Q: The target is the Pyridoxamine 5'-phosphate oxidase N-terminal domain-containing protein, and the binder is an antibody Fv.
Target sequence: MITQEMKDLINNQLAMVATVDAKGQPNIGPKRSMRLWDDKTFIYNENTDGQTRINIEDNGKIEIAFVDRERLLGYRFVGTAEIQTEGAYYEAAKKWAQGRMGVPKAVGIIHVERIFNLQSGANAGKEINSESN
Starting Fv, heavy (H:) then light (L:), each chain numbered sequentially: VH: DVQLQESGPSLVKPSQTLSLTCSVTGDSITSGLWSWIRKFPGNRLEYMGFVFNDGWTDYNPSLKSRISITRDTSKNQYYLDLNSVTTEDTATYYCANTGSGYWGQGTLVTVSA VL: DIVLTQSPATLSVTPGNSVSLSCRASQSVSRYLHWYQQKSHESPRLLIKYASDRESGIPSRFSGSGSGTDFTLSINSVETEDFGMYFCQQGSDLPFTFGGGTKLEIK

Predicted starting complex, target first:
Amino acid sequence: MITQEMKDLINNQLAMVATVDAKGQPNIGPKRSMRLWDDKTFIYNENTDGQTRINIEDNGKIEIAFVDRERLLGYRFVGTAEIQTEGAYYEAAKKWAQGRMGVPKAVGIIHVERIFNLQSGANAGKEINSESN
Amino acid sequence: DVQLQESGPSLVKPSQTLSLTCSVTGDSITSGLWSWIRKFPGNRLEYMGFVFNDGWTDYNPSLKSRISITRDTSKNQYYLDLNSVTTEDTATYYCANTGSGYWGQGTLVTVSA
Amino acid sequence: DIVLTQSPATLSVTPGNSVSLSCRASQSVSRYLHWYQQKSHESPRLLIKYASDRESGIPSRFSGSGSGTDFTLSINSVETEDFGMYFCQQGSDLPFTFGGGTKLEIK
């Protein structure tokens, strides 16, 4: 479940994206186009053939963090991702890019499975959405 | 909780413009897929189009010259305009956020002379 | 446009029995296939998203499977409240499209 507070961070903070290669080597990098498609799904414009895309195409493992340093708020989204070069999601990426950046090489699609709190306090690091219901 | 409610005329004459309003409470229309979908007699559903996040719209090509979807974020409302209607546009019209599974109750619009 | 073909058009079942409803896409839609239920005089209700993800509040007797072009909605031990129309919808390609529906009715 994605709350309004989470949506505010997603809309206003830079997404830091973590992926991993087949040997377990982490990769981290920003994706300023990261945004919600729906309450379970993010999309981002993939403009390079960099390590993030390579790792997603290899294993699909991904985490995304949004952090507001001034407000001491943060969330981490854990899920699986895929890359597409056509279809509805790619059309959304192309439309979003108009007036902002060049035509994307692909779209990344992230299906959210778990959400963790990253803000300070008693709930720091705790999972927000229970999966044991 | 998120609620959607269609409002507008139930009867429209051929060649006129069908205009509907979707009023949304419990969520902001500035985020998500805010759609218009219609159900014809005989249980056929048609995805008419949507407005997404920062105002990007997409329309079913079968309707592309006749359809417009707009919004007023200050009222948290979005709108359907369907121009030049015929009797074949008679249907129950739904507004929906299909990504989250929220639908309005639907409004029957009859196009008749 | 991607055509979704649902079969059978009508499925008669005695409550307590299990059924499977088919949706076949004219080209691959990957996992981007959703299932809706619509009872008389009600709005569509999202049951399954992304082929197999059951929505919150949907009874566990509903399940979805498949990918690519062939998808199935299964209802184990049908209850009287389950009778109505079932539609699949693809969210892979624009325009989004619906199947023609399967009517689930009491035998």
Every structure and every verdict on binding here is computed from a modelled interface, not measured. The first variant is L:L94K, in CDR-L3. How does it fare?

A: It brings a large predicted loss in binding, so the running best is still the starting design. There, L:Leu94 nestles against the target's Ala88 and Glu91. With lysine, the model settles on no reliable arrangement, so no new contacts can be read. A likely reason is that lysine's charge suits a greasy contact with Ala88 poorly.

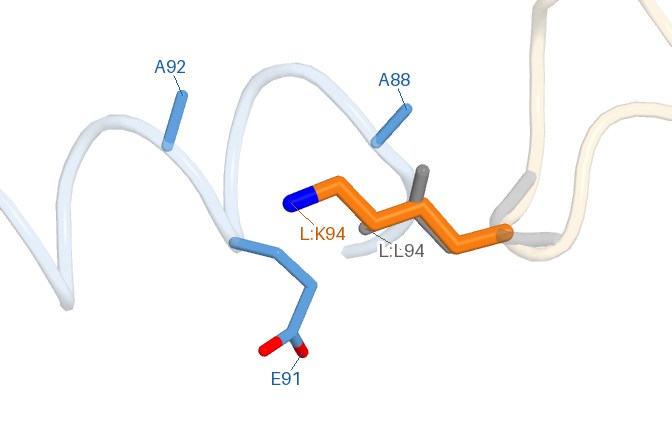
L:L94K laid onto the earlier design's pose, with the old side chain in gray, the new one in orange and the target's Ala88, Glu91 and Ala92 in blue. Throughout, dashed lines are the polar contacts of just the one model drawn; the text counts only contacts that most of the models share.

Q: The next variant pairs H:D54Y in CDR-H2 with H:G99R in CDR-H3. What happens?

A: Predicted binding is far weaker, and neither swap is kept. H:Asp54 starts in a salt bridge with the target's Arg100, while H:Gly99 only grazes the target's Asp38 and Asp39. The variant's pose is too uncertain to show what replaces these contacts. Tyrosine has no charge to offer Arg100, which may contribute, but the two swaps can't be separated.

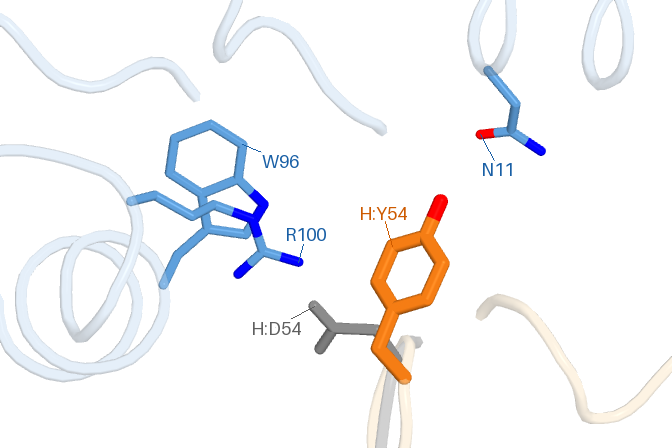
H:D54Y laid onto the earlier design's pose, near the target's Asn11, Trp96 and Arg100.

Q: Then L:Y32W, in CDR-L1?

A: This swap is predicted to impair binding, plainly though not drastically, so tyrosine stays. L:Tyr32 hydrogen-bonds to the target's Glu82 and lies against Glu82, Tyr89 and His111. Tryptophan keeps Glu82 and Tyr89, trades His111 for Ile109 and makes no hydrogen bond. Nearby, L:Ser30 gains a hydrogen bond to Glu82, and L:Arg31 and L:Asp53 each gain one to His111, while L:Glu55 loses its salt bridge with Lys40. Tryptophan's extra bulk probably disturbs this patch more than the new polar contacts repay.

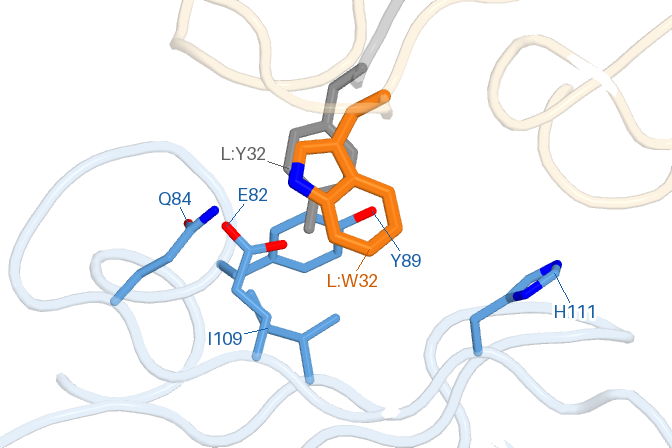
L:Y32W beside the target's Glu82, Gln84, Tyr89, Ile109 and His111.

Q: Next come H:D27T in CDR-H1 and H:S100H in CDR-H3, made together.

A: The pair is predicted to diminish binding by a large margin, and the running best is unchanged. H:Asp27 forms a salt bridge with the target's Lys7, and H:Ser100 makes only slight contact with Asp39. No trustworthy pose emerges for the variant. Threonine is uncharged and can't preserve the ionic pair with Lys7, a plausible part of the loss, though histidine's share is unknown.

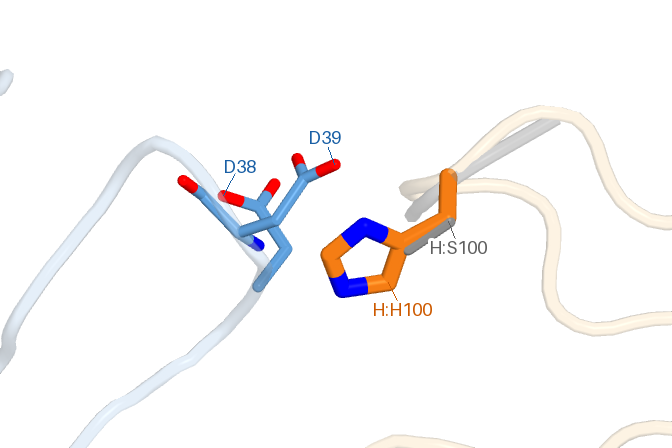
H:S100H laid onto the earlier design's pose, near the target's Asp38 and Asp39.

Q: What does L:L94Y do, in CDR-L3?

A: It causes a large predicted loss, and leucine remains. The residue being replaced is the one resting on the target's Ala88 and Glu91, and the model again can't place the variant with confidence. Tyrosine is bigger and more polar than leucine, so it may simply not fit the space.

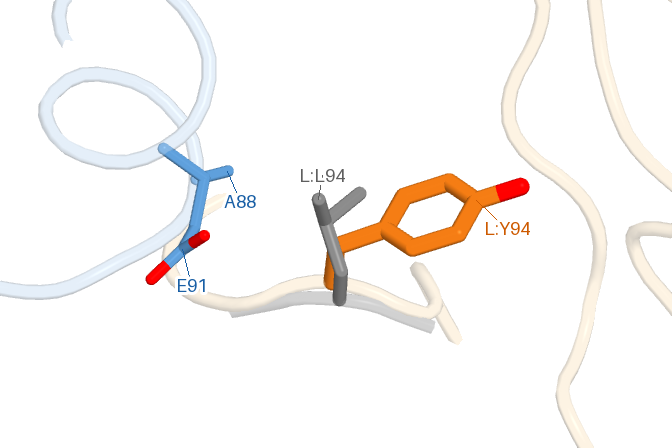
L:L94Y laid onto the earlier design's pose, with the target's Ala88 and Glu91.

Q: And L:Y50W, in CDR-L2?

A: Predicted binding is essentially unchanged, and the swap is not carried forward. L:Tyr50 hydrogen-bonds to the target's Asp38 and Thr41 and leans on His111. Tryptophan gives up both hydrogen bonds, keeps His111 and adds contact with Lys40. On the heavy chain, H:Phe52 now reaches Ile43 and H:Ser100 sits against Asp39. The added contacts may roughly offset the lost hydrogen bonds.

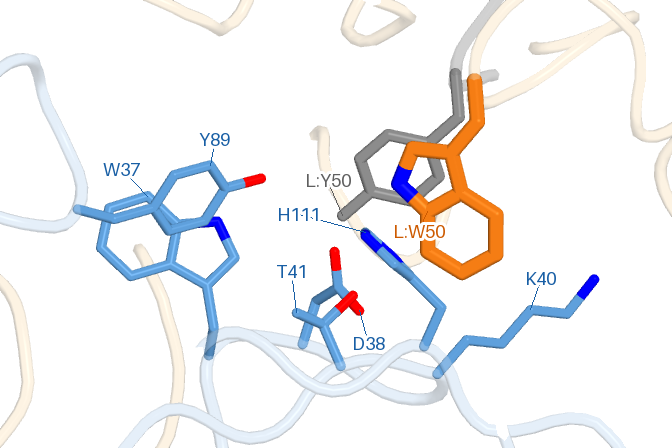
L:Y50W among the target's Trp37, Asp38, Lys40, Thr41, Tyr89 and His111.

Q: The following variant joins H:S100N in CDR-H3 to L:Y32F in CDR-L1.

A: Predicted binding is stronger, a clear step up, and both swaps enter the running best. H:Ser100 had only a glancing contact with the target's Asp39; H:Asn100 lies against that residue and hydrogen-bonds to its backbone. L:Phe32 retains the contacts with Glu82 and Tyr89 but loses tyrosine's hydrogen bond to Glu82 and its contact with His111. Asparagine's longer polar side chain offers a plausible reason for the gain, but with two swaps made at once, neither can claim it alone.

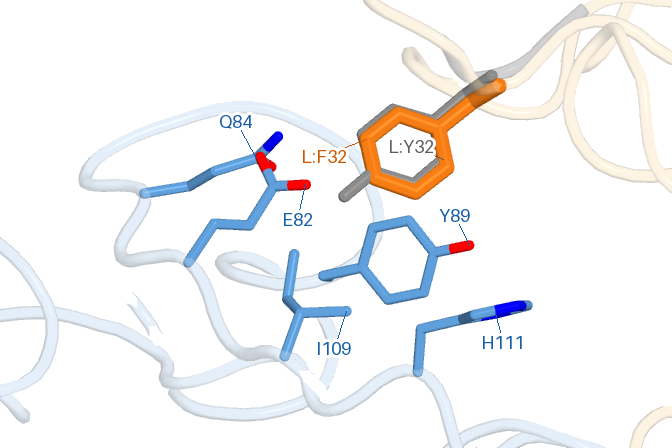
L:Y32F beside the target's Glu82, Gln84, Tyr89, Ile109 and His111.

Q: On that new running best, try H:D27E in CDR-H1 with H:W56Q in CDR-H2.

A: The result is a large predicted loss, so neither swap stays. H:Glu27 still pairs with the target's Lys7, but its negative charge now sits close to Asp39. H:Trp56 covers Glu91, Ala92 and Lys95, whereas glutamine holds only Lys95. There are gains too: a hydrogen bond from the backbone of H:Thr57 to Lys95, a salt bridge from H:Asp58 to Lys95, and a hydrogen bond from L:Arg31 to His111. Losing tryptophan's broad surface may outweigh them, although the swaps aren't tested apart.

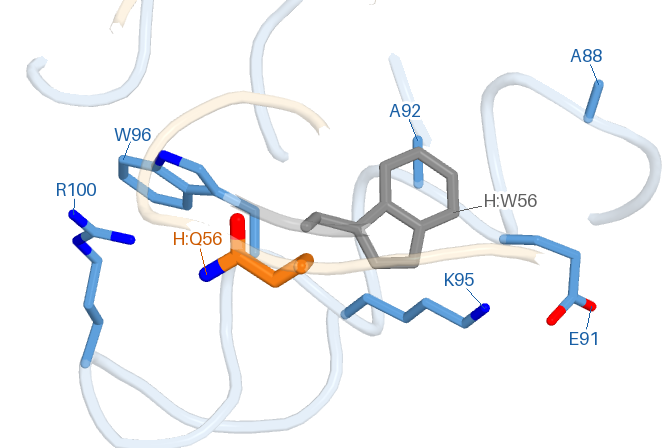
H:W56Q near the target's Ala88, Glu91, Ala92, Lys95, Trp96 and Arg100.

Q: What about L:S30I in CDR-L1 together with L:L94M in CDR-L3?

A: This pair is predicted to impair binding severely, and it is dropped. L:Ser30 has a marginal contact with the target's Glu82, and isoleucine has an equally marginal one with Gln84. L:Met94 keeps Ala88 but not Glu91, and H:Trp56 loses Glu91 as well. H:Asn100 gains contact with Asp38, and L:Phe32 with Gln84. Methionine is greasy like leucine but shaped differently, which may be enough to loosen the contact around Glu91; the pairing leaves that open.

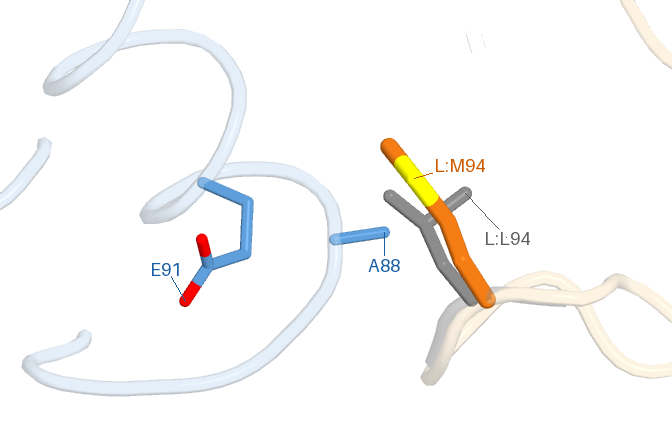
L:L94M against the target's Ala88 and Glu91.

Q: Next is H:S31N, in CDR-H1.

A: Predicted binding barely moves, so serine stays. H:Ser31 has no steady contact with the target, while asparagine hydrogen-bonds to the target's Asn11. L:Arg31 also gains a hydrogen bond to His111, and L:Phe32 touches Gln84. Against that, H:Asp27 now lies near the like-charged Asp39, which may cancel some of the benefit.

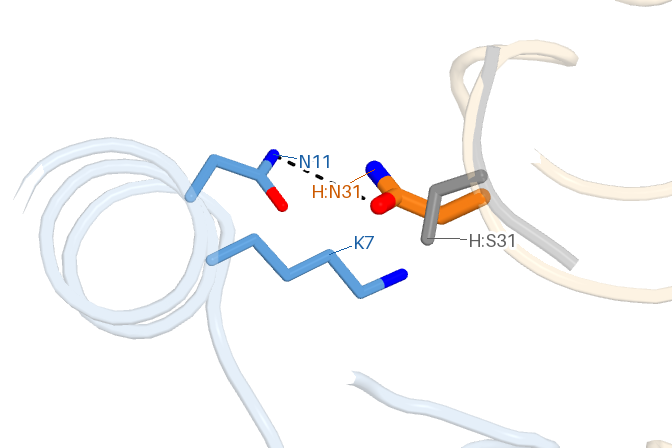
H:S31N near the target's Lys7 and Asn11.

Q: And L:E55Q, in CDR-L2?

A: There is no meaningful predicted change, and glutamate is retained. L:Glu55 forms a salt bridge with the target's Lys40; uncharged glutamine can't, and keeps only a faint contact there. This ionic pair therefore seems to add little to predicted binding.

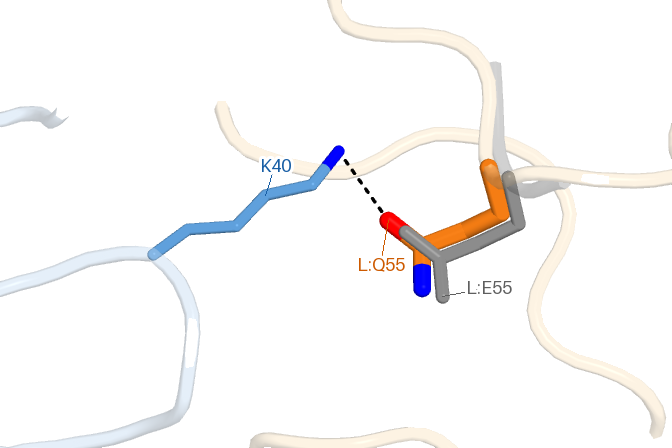
L:E55Q beside the target's Lys40.

Q: Now L:L94F, in CDR-L3.

A: It is predicted to diminish binding greatly, and leucine stays. Phenylalanine still meets the target's Ala88 but loses Glu91, and H:Trp56 lets go of Glu91 too. L:Phe32 picks up Gln84 in exchange. Phenylalanine is greasy, so polarity can't explain this loss; its larger, flat ring may fit less well here.

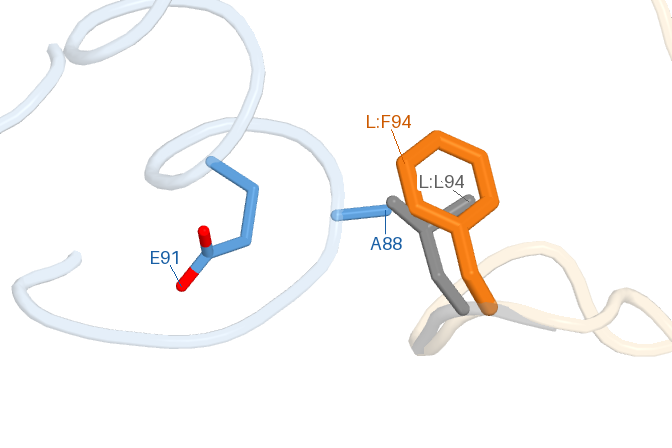
L:L94F with the target's Ala88 and Glu91.

Q: The next variant makes L:F32Y in CDR-L1 and L:G91K in CDR-L3.

A: Predicted binding is much weaker, and both swaps are rejected. L:Tyr32 hydrogen-bonds to the target's Glu82 and His111 and rests on Tyr89 and His111, while H:Asn100 gains a hydrogen bond to Asp39. L:Lys91, like the glycine before it, makes only passing contact with Ala88 and Tyr89. The listed contacts don't explain so large a drop. Placing a long, charged side chain where glycine had none may be costly, but the pair doesn't isolate that.

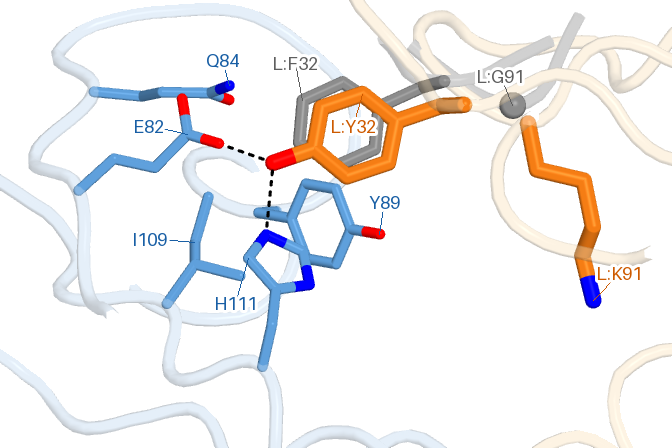
L:F32Y and L:G91K near the target's Glu82, Gln84, Tyr89, Ile109 and His111.

Q: What do L:R31P in CDR-L1 and L:S92N in CDR-L3 do together?

A: They bring a plain predicted loss, and the running best keeps its arginine and serine. L:Arg31 forms a salt bridge with the target's Glu82 in this design, and proline leaves only a trace of contact. At position 92 the backbone-to-backbone hydrogen bond with Ala88 survives. Elsewhere, L:Tyr50 loses its hydrogen bond to Asp38, and H:Asp27 comes near Asp39. Losing arginine's positive charge beside Glu82 is a likely factor, though not a proven one.

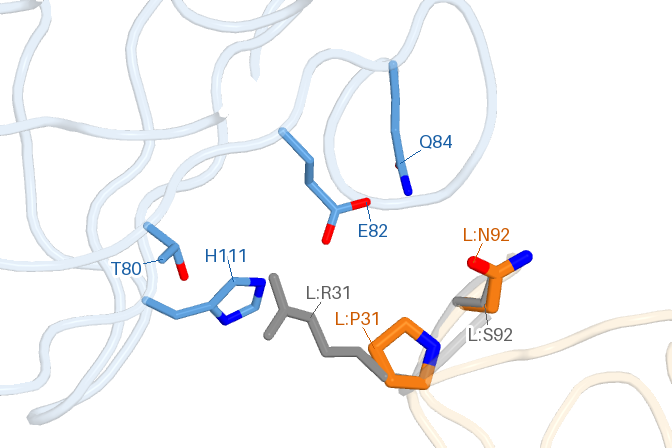
L:R31P and L:S92N near the target's Thr80, Glu82, Gln84 and His111.

Q: Then L:R31K in CDR-L1 with L:L94V in CDR-L3?

A: The pair is predicted to impair binding by a wide margin, so it goes no further. The running best has L:Arg31 paired with the target's Glu82 and L:Leu94 against Ala88 and Glu91. The variant gives no dependable pose, so its own contacts are unknown. Lysine preserves the positive charge, whereas valine is smaller than leucine and may fill the space less well; the blame can't be divided with certainty.

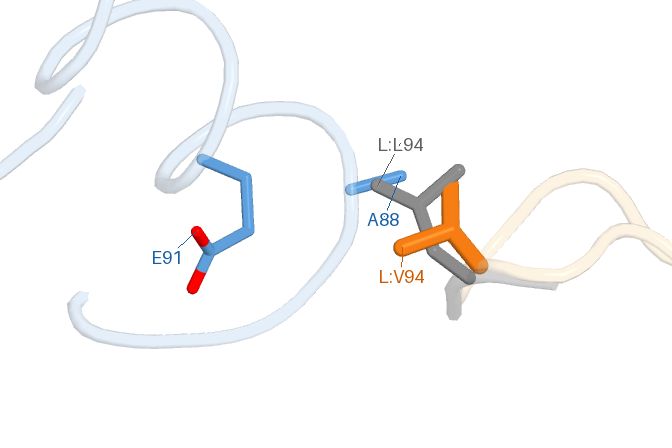
L:L94V laid onto the earlier design's pose, with the target's Ala88 and Glu91.

Q: Next, H:N53Q in CDR-H2.

A: This swap is predicted to boost binding, a clear gain that joins the running best. H:Asn53 merely brushes the target's Arg35 and Leu36, while glutamine hydrogen-bonds to the backbone of Leu36. The salt bridge between H:Asp54 and Arg100 disappears, yet the prediction still improves. Glutamine's extra length probably helps it reach, and because it is the only swap, the gain belongs to it.

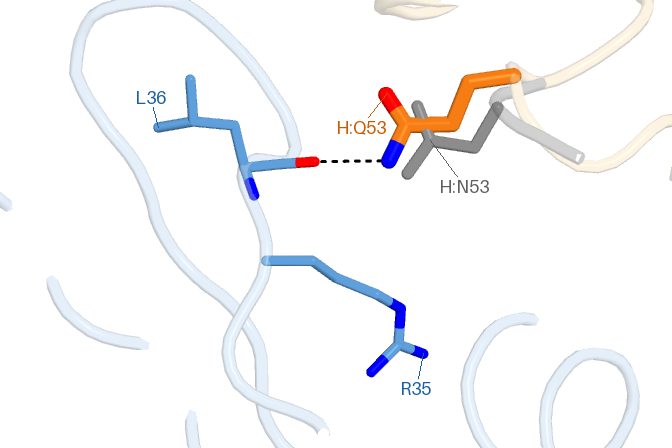
H:N53Q beside the target's Arg35 and Leu36.

Q: On that design, try H:T98S in CDR-H3 with L:S92L in CDR-L3.

A: Predicted binding holds about level, and neither swap is adopted. H:98 has no steady contact with the target before or after. L:Leu92 keeps the backbone-to-backbone hydrogen bond with the target's Ala88 that serine makes. As that bond doesn't use the side chain, the level result is unsurprising.

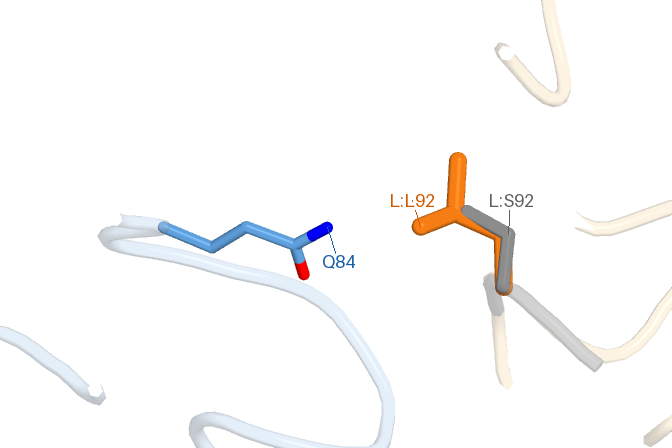
L:S92L near the target's Gln84.

Q: Which design is the overall best?

A: It is the starting Fv with three swaps, H:S100N, L:Y32F and H:N53Q, and its predicted binding is far stronger than the start's.
Final Fv: VH: DVQLQESGPSLVKPSQTLSLTCSVTGDSITSGLWSWIRKFPGNRLEYMGFVFQDGWTDYNPSLKSRISITRDTSKNQYYLDLNSVTTEDTATYYCANTGNGYWGQGTLVTVSA VL: DIVLTQSPATLSVTPGNSVSLSCRASQSVSRFLHWYQQKSHESPRLLIKYASDRESGIPSRFSGSGSGTDFTLSINSVETEDFGMYFCQQGSDLPFTFGGGTKLEIK

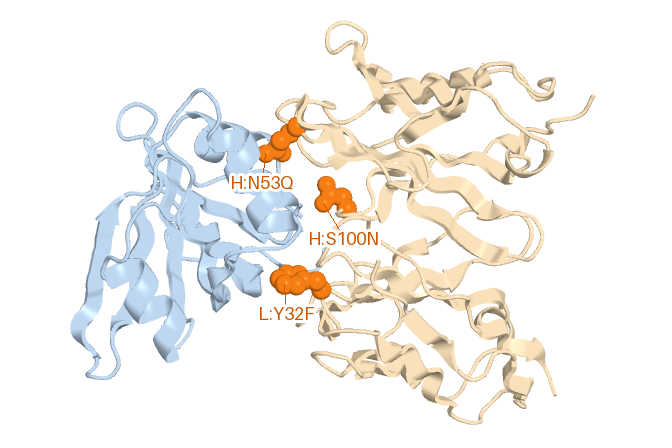
The whole final complex, with the target in pale blue, the binder in pale orange and the side chains that differ from the start as orange spheres.

Q: What does this target want from a binder?

A: The predictions favor a snug, greasy contact at L:94, where leucine meets the target's Ala88 and Glu91. Lysine, tyrosine and phenylalanine each bring a large predicted loss there on their own; methionine and valine do so only in company, so their cases are less certain. Beside it, a broad aromatic at H:56 covers Glu91, Ala92 and Lys95, and glutamine fails there, though alongside another swap.

Around Leu36 and Asp39, the predictions favor neutral polar side chains that reach the target's backbone. Glutamine at H:53 is the best-supported choice, having been tested alone. Asparagine at H:100 looks good but arrives with phenylalanine at L:32. At L:32 itself, tryptophan does worse than tyrosine, so a smaller aromatic seems the safer choice.

Charge deserves matching. Aspartate at H:27 faces Lys7, and arginine at L:31 can face Glu82; every variant that changes either one loses predicted binding, but always with a second swap present. Not every salt bridge matters equally: L:Glu55 can become glutamine at little predicted cost, and the best design lacks the one between H:Asp54 and Arg100.

Some positions tolerate change. L:50 accepts tyrosine or tryptophan, H:31 serine or asparagine, and L:92 serine or leucine while its backbone bond holds. H:Leu33, H:Phe52 and L:Phe96 supply further greasy contacts with Trp37 or Ala88, but they are never varied, so their importance is only inferred.

What the predictions advise against is bulk or charge at L:94 and, more tentatively, long charged side chains in place of the glycines at L:91 and H:99. An added hydrogen bond is no guarantee either, as H:S31N shows.